The target was large ribosomal subunit protein uL23 from Planctomycetota.

Its sequence: MDYYQVIKRPLHSEKSVSDRDEANSYHFEVNKKVNKIQIKETIEKLFDVKVLDVRTMNRSGKKRKYRNKVFKTSGWKKAVVTLKEGDRIDLGY

The starting nanobody, numbered sequentially along its chain: EVQLVESGGGLVQAGESLRLSCAASGSIANAYAVGWYRQPPGKQREGVAAIYKTFGIMYAESVKGRFAISKANAKNTVYLQMNSLRPEDTAVYYCKVFIDGVNYWGQGTQVTVSS

The predicted pose of the binder on its target:
């Protein structure tokens, strides 16, 4: 898979900020088709860091209404990436 | 292989503006990321601003509202407009481009902001 298709976006929440500050862990939305190895390699190369751990979670889509139709948005995949002590991601977080 | 050359640094007084340019020797239209990083005296290099192909423009909190990054694909050039400069913005500024799985770095340009 192309590097450009692995990481979709950083996730910003109180939980993600807390994890960054307290556990050196960063939250991302990733392509549903990628595995932990691909996520690790992409993060390490893109941000020039060492990744110690990657956790992934599949999240279900949400119900939405549009013009009296109910549909479910696509589910998505979340990754939590823990970096080596001393390494950090400055941009994109 | 891509070569990057920064320009536009210099000595300015607090409150003034500078515009940095980063000329690339090859196409940056398909770069996954282009950005600016800086290394203040005696400190680690830190991110300033970046354009990511998949998730847009990101700024460090310390520069939001004062700095603006842009990219001119036709000129293979990345810009950083720095307004309302402060002494703490003093650093060597580096351009970075991530393309085809490789990070390319420029040699840096000095920016010094006096009070």
């Amino acid at each position: 898979m192309d590097y450009y298709q692995v990481i979709k976006r950083p996730l910003h929440s109180e939980k993600s900020v807390s994890d960054r500050d307290e556990a050196n862990s960063y939250h991302f939305e990733v392509n549903k088709k990628v595995n932990k190895i691909q996520i690790k390699e992409t993060i390490e190369k893109l941000f020039d860091v060492k990744v110690l751990d990657v956790r992934t979670m599949n999240r279900s889509g949400k119900k939405r209404k549009y013009r009296n139709k109910v549909f479910k948005t696509s589910g998505w995949k979340k990754a939590v990436v823990t970096l080596k002590e001393g390494d950090r991601i400055d941009l994109g977080y | 292989e891509v070569q990057l050359v920064e320009s536009g640094g210099g000595l300015v007084q607090a409150g003034e503006s500078l515009r940095l340019s980063c000329a690339a020797s090859g196409s940056i239209a398909n770069a996954y990321a282009v950005g600016w990083y800086r290394q203040p005296p005696g400190k680690q290099r830190e991110g300033v601003a970046a354009i990511y192909k998949t998730f847009g423009i990101m700024y460090a909190e310390s520069v939001k509202g004062r700095f603006a990054i842009s990219k001119a694909n036709a000129k293979n050039t990345v810009y950083l407009q720095m307004n309302s400069l402060r002494p703490e913005d003093t650093a060597v500024y580096y351009c970075k481009v991530f393309i085809d799985g490789v990070n390319y770095w420029g040699q840096g340009t000095q920016v010094t902001v006096s009070s």

All the structures and binding effects here were computed, and none was measured.

The first mutant was Y32D+Y52F+T54S. The binder's Y32 had rested on target Y4 and L46, and its Y52 on target L46 and F47, while Y32 and T54 both hydrogen-bonded to the target's I7 backbone. These substitutions were predicted to make the binder far less sticky. No reliable bound structure emerged to show why, and the starting sequence remained the working design.

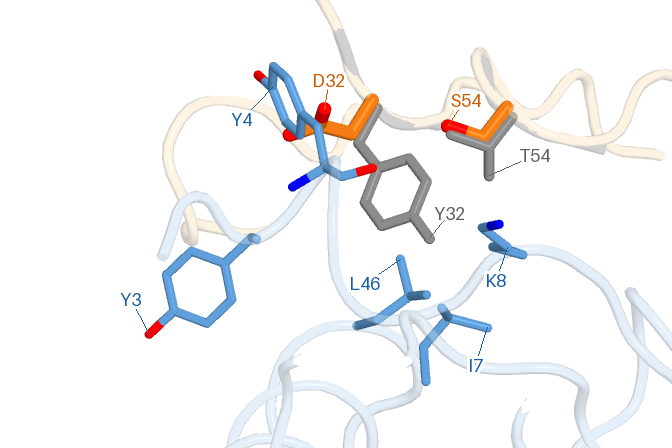
Y32D+T54S laid onto the earlier pose, with old side chains gray, new ones orange, and target Y3, Y4, I7, K8 and L46 blue. Throughout, dashed lines are the polar contacts of just the one model drawn; the discussion ignores those that don't recur across predictions.

Y32F removed just the hydroxyl through which that CDR1 tyrosine bonded to target I7. It gave essentially no change in predicted affinity and was not kept. The ring still lay against target Y4 and L46, suggesting that the hydrogen bond had contributed little.

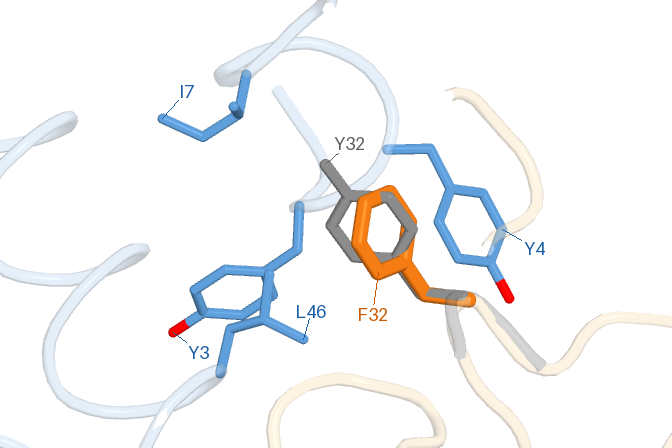
Y32F beside target Y3, Y4, I7 and L46.

Y52F+T54S+F98L changed the CDR2 residues touching target L46, F47 and I7, along with a CDR3 ring lying on target K45 and L46. The computed verdict was stabilizing for binding, and this became the working design. F52 additionally reached target L91, S54 bonded to the target's Y4 backbone, and L98 added target Y3. Binder Y37, Y59 and K96 gained hydrogen bonds to the target backbone, while N30 lost one. Smaller side chains may have let the binder settle onto this hydrophobic patch, though no single substitution could be credited.

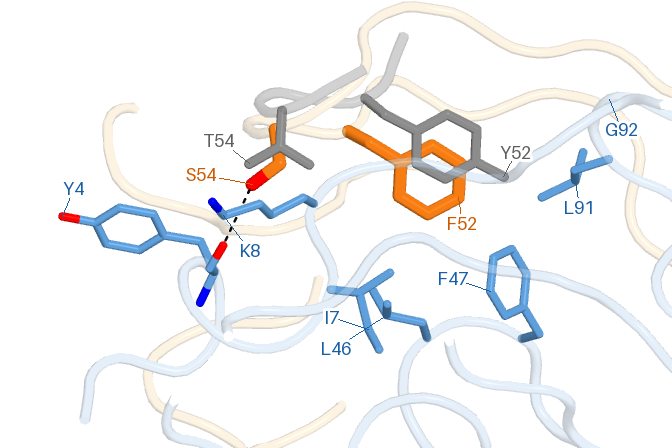
Y52F+T54S among target Y4, I7, K8, L46, F47, L91 and G92.

Next came Y32I+F52K+N103I. Y32 had covered target Y3, Y4 and L46, F52 had sat on target L46, F47 and L91, and N103 in CDR3 had bonded to the target's K45 backbone. The predicted effect on binding was strongly detrimental, and the mutant was dropped. It could not be placed with confidence. Burying a charged lysine among hydrophobic side chains was one plausible cost, and losing the asparagine's hydrogen bond another.

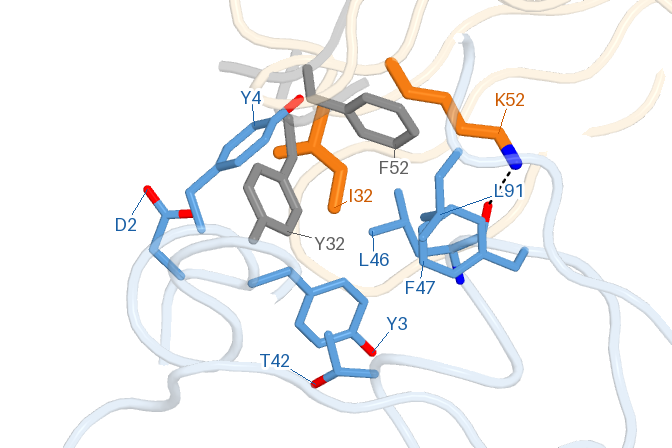
Y32I+F52K with target D2, Y3, Y4, T42, L46, F47 and L91.

S54T+M58F altered the serine bonded to target Y4 and a CDR2 methionine nestled against target P10, L91 and G92. Under this pair, modelled binding was much worse, so the working design stood. No dependable pose was found. Since the starting design had accommodated threonine, the rigid ring at 58 seemed the likelier problem.

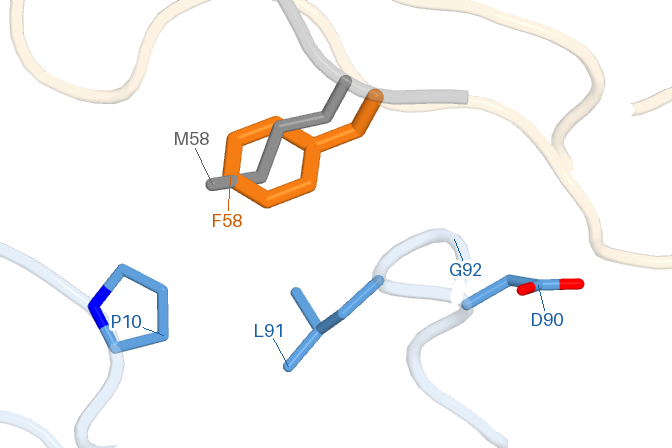
M58F near target P10, D90, L91 and G92.

S54I+M58N+N103S replaced those same two contact residues and the asparagine bonded to target K45. It rendered the binder far less sticky in the prediction and was set aside. Its contacts were unresolved, but isoleucine lacked the hydroxyl for the bond at 54, and serine may have been too short for the one at 103.

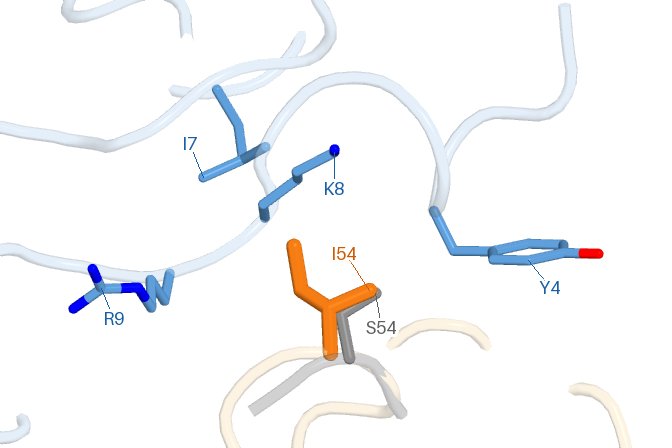
S54I laid onto the earlier pose, beside target Y4, I7, K8 and R9.

Y32D+M58N exchanged the tyrosine touching target Y3, Y4, I7 and L46, and the methionine on target P10, L91 and G92. Assessed against the target, it showed a gain in predicted affinity and became the working design. D32 touched only target Y3, N58 kept target L91 and G92, and binder Y37 and S54 lost their bonds to target L46 and Y4. These losses did not explain the gain. Both substitutions had appeared in rejected mutants, so a poor combination did not rule out its parts.

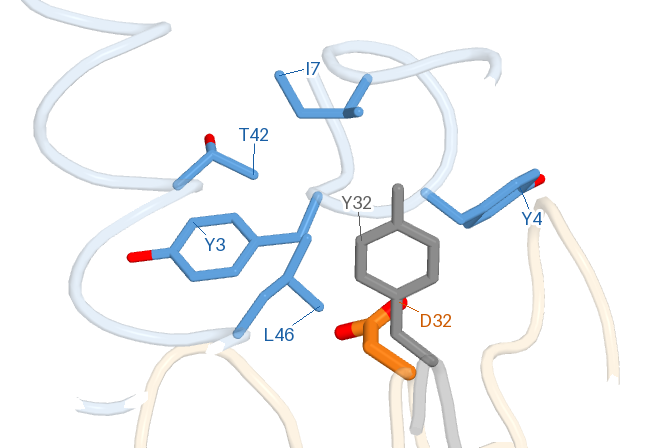
Y32D with target Y3, Y4, I7, T42 and L46.

In D32F+F52R+L98M, the outgoing D32 had touched target Y3, F52 target L46, F47 and L91, and L98 target Y3, K45 and L46. The computed verdict was severely destabilizing, and nothing was carried forward. There was no trustworthy pose, but as with lysine, a charge at 52 probably suited the hydrophobic patch poorly.

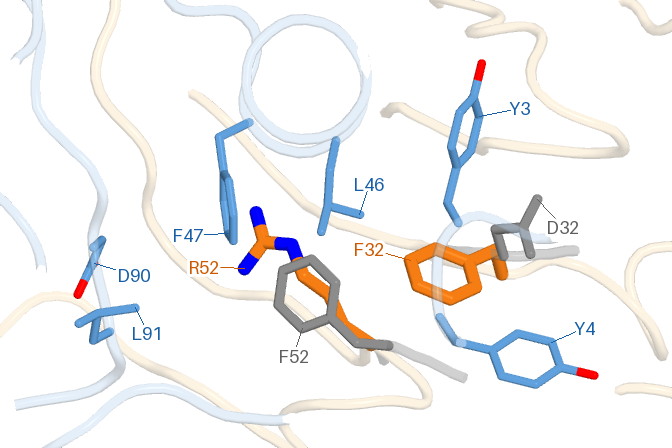
D32F+F52R among target Y3, Y4, L46, F47, D90 and L91.

D32Y+N103S replaced the aspartate beside target Y3 and the asparagine bonded to target K45. Its modelled effect on binding was highly detrimental, leaving the working design unchanged. No convincing complex formed. Tyrosine had been accommodated at 32 before, so suspicion fell on the loss of N103, although that was not tested alone.

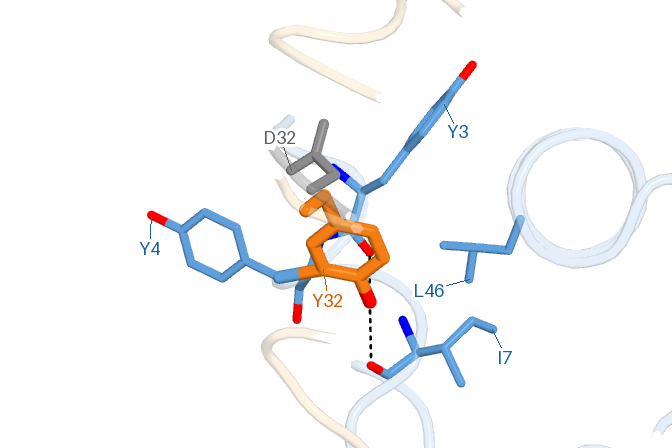
D32Y near target Y3, Y4, I7 and L46.

G101F changed a CDR3 glycine whose backbone had hydrogen-bonded to target K45. With this substitution, predicted binding was worse, and glycine stayed. The new ring reached target Y3, but the backbone bond disappeared, as did the contact between binder W105 and target D48. The loop may have needed glycine's flexibility to lie against the target.

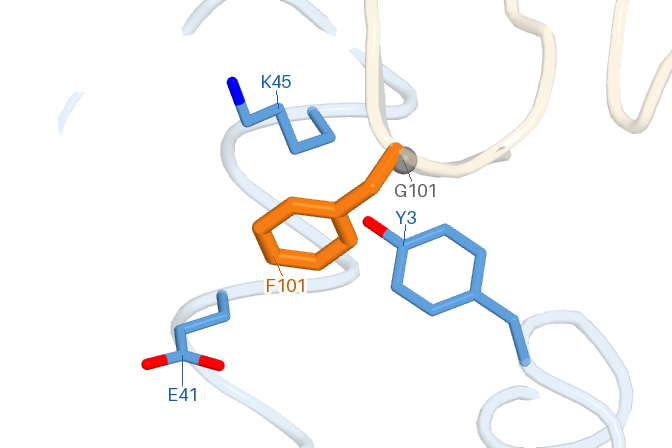
G101F beside target Y3, E41 and K45.

D32Y+S54T+L98F restored three original residues. D32 had touched target Y3, S54 had by now settled on target Y4 while bonding to I7, and L98 had met target Y3, K45 and L46. The binder was predicted to become less sticky, and the reversions were discarded. Y32 regained its old contacts and binder N30 its bond to target Y4, but binder F55 and W105 lost touch with target F47 and D48, respectively. The added bulk may have held those parts of the binder away.

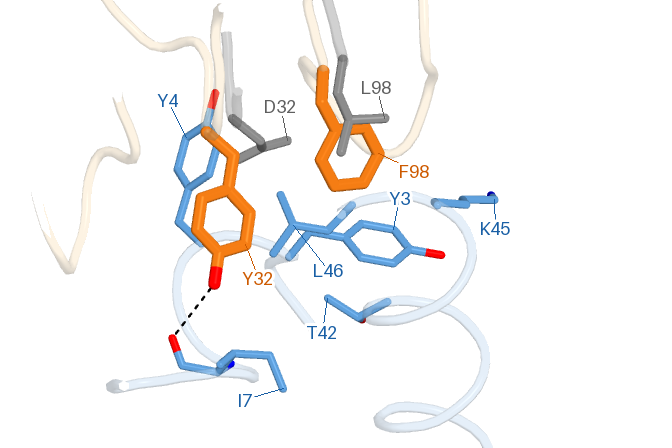
D32Y+L98F with target Y3, Y4, I7, T42, K45 and L46.

A33N+S54I+G101S changed a CDR1 alanine that grazed target L46, the serine bonded to target I7, and the glycine bonded to target K45. The result was a large loss in computed affinity, and the mutant was not adopted. Its placement was too uncertain to read contacts from. Enlarging three small residues might have crowded the interface.

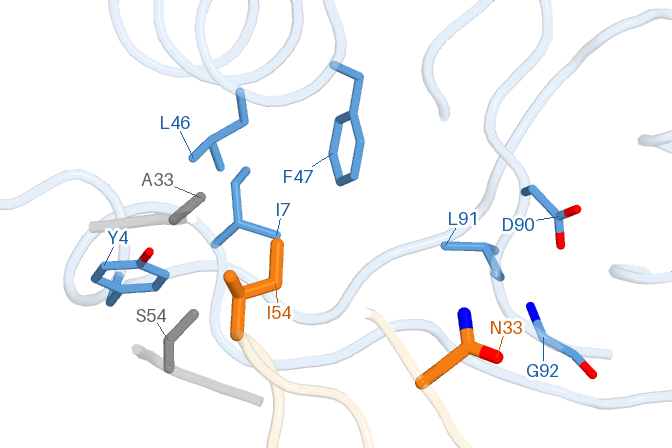
A33N+S54I among target Y4, I7, L46, F47, D90, L91 and G92.

K53R swapped a CDR2 lysine that had leaned on target Y4. The predicted verdict was stabilizing, making this the working design. Arginine kept that contact, its flat guanidinium group perhaps fitting the aromatic ring better. Farther away, binder Y37 gained hydrogen bonds to target L46 and D48, and binder K96 packed against D48, while binder R45 lost its salt bridge to it. Some of the benefit may therefore have been indirect.

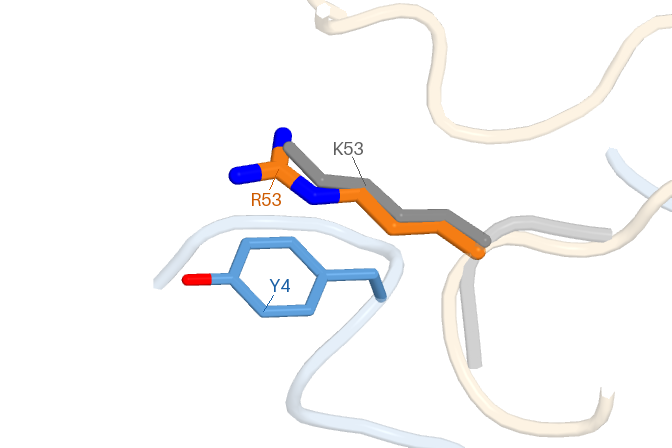
K53R next to target Y4.

In A33S+N58M+D100N, A33 had brushed target L46, N58 had lain on target L91 and G92, and D100 in CDR3 had made no lasting contact. The expected effect on binding was about neutral, so the working design was retained. S33 and N100 added no contacts, while M58 reached target P10. At target D48, binder R45 regained its salt bridge as Y37 and K96 lost their contacts, so gains and losses may have cancelled.

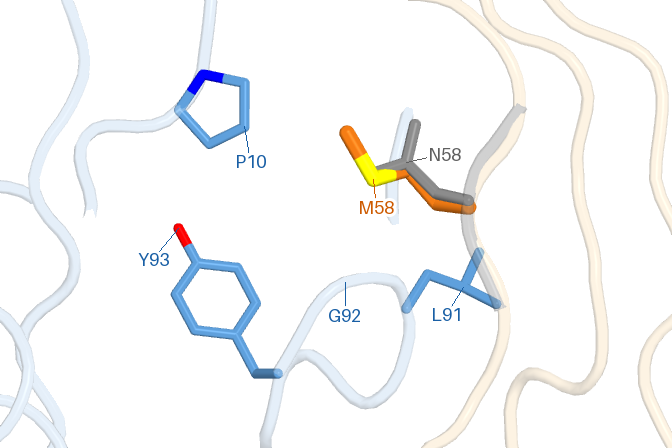
N58M with target P10, L91, G92 and Y93.

A33S+N58M made the same changes beside target L46, L91 and G92, but left the binder's D100 in place. Under this pair, predicted binding was far worse, and it was rejected. S33 had no steady partner, M58 touched target P10 and L91 but not G92, and binder D32, Y37 and Q44 each lost a hydrogen bond. The gap from the previous mutant traced to position 100, where no direct contact explained it.

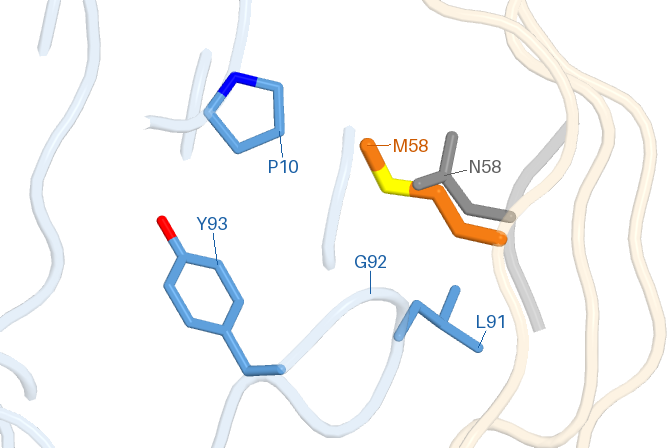
N58M beside target P10, L91, G92 and Y93.

D32W+F52Y+G101N replaced the aspartate that touched target Y3 and bonded to Y4, the ring on target L46, F47 and L91, and the glycine bonded to target K45. It left the modelled binder far less sticky and was not kept. No clear pose emerged. Extra bulk at 32 and 52, or a stiffer loop at 101, could have contributed.

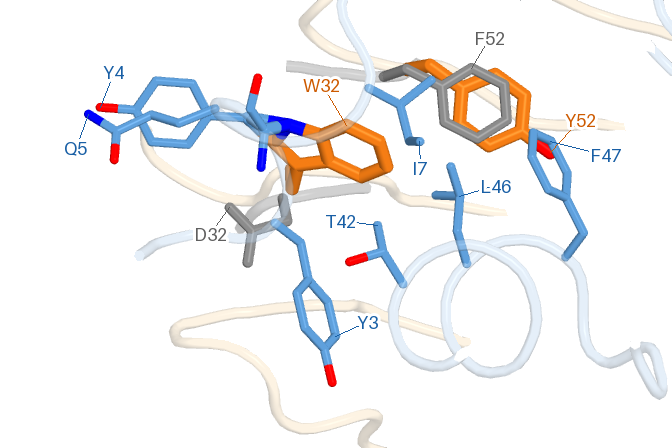
D32W+F52Y among target Y3, Y4, Q5, I7, T42, L46 and F47.

The best design overall thus carried Y32D+Y52F+K53R+T54S+M58N+F98L. It was predicted to bind far better than the start, with moderate confidence in its interface.

Its sequence: EVQLVESGGGLVQAGESLRLSCAASGSIANADAVGWYRQPPGKQREGVAAIFRSFGINYAESVKGRFAISKANAKNTVYLQMNSLRPEDTAVYYCKVLIDGVNYWGQGTQVTVSS

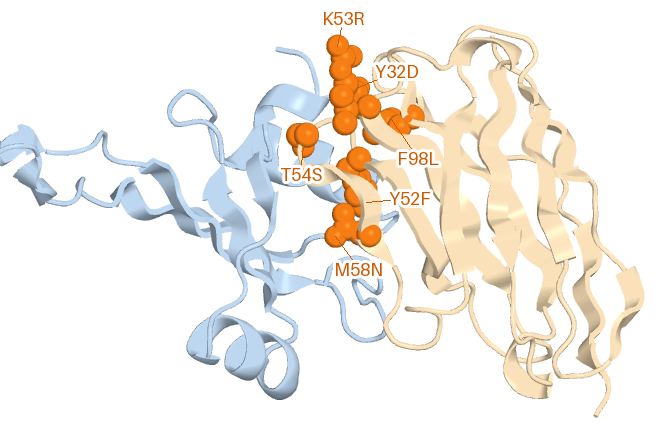
The whole final complex, with the target pale blue, the binder pale orange, and side chains that differ from the start as orange spheres.

So what did this target want? The predictions favored a hydrophobic center, with phenylalanine at binder position 52 on target L46, F47 and L91, and leucine at 98 on target Y3, K45 and L46. Around it they favored arginine at 53 against target Y4, and compact polar residues at 32, 54 and 58. Of these choices, only arginine was tested alone.

The binder's G101 and N103 held target K45 through hydrogen bonds. Its F55 covered target I7, R9, P10 and F47, and its Y37, K96 and W105 surrounded target D48, though those four were never varied. The predictions disfavored phenylalanine at 101 and every combination with a positive charge at 52, isoleucine at 54, phenylalanine at 58, or a replacement for G101 or N103.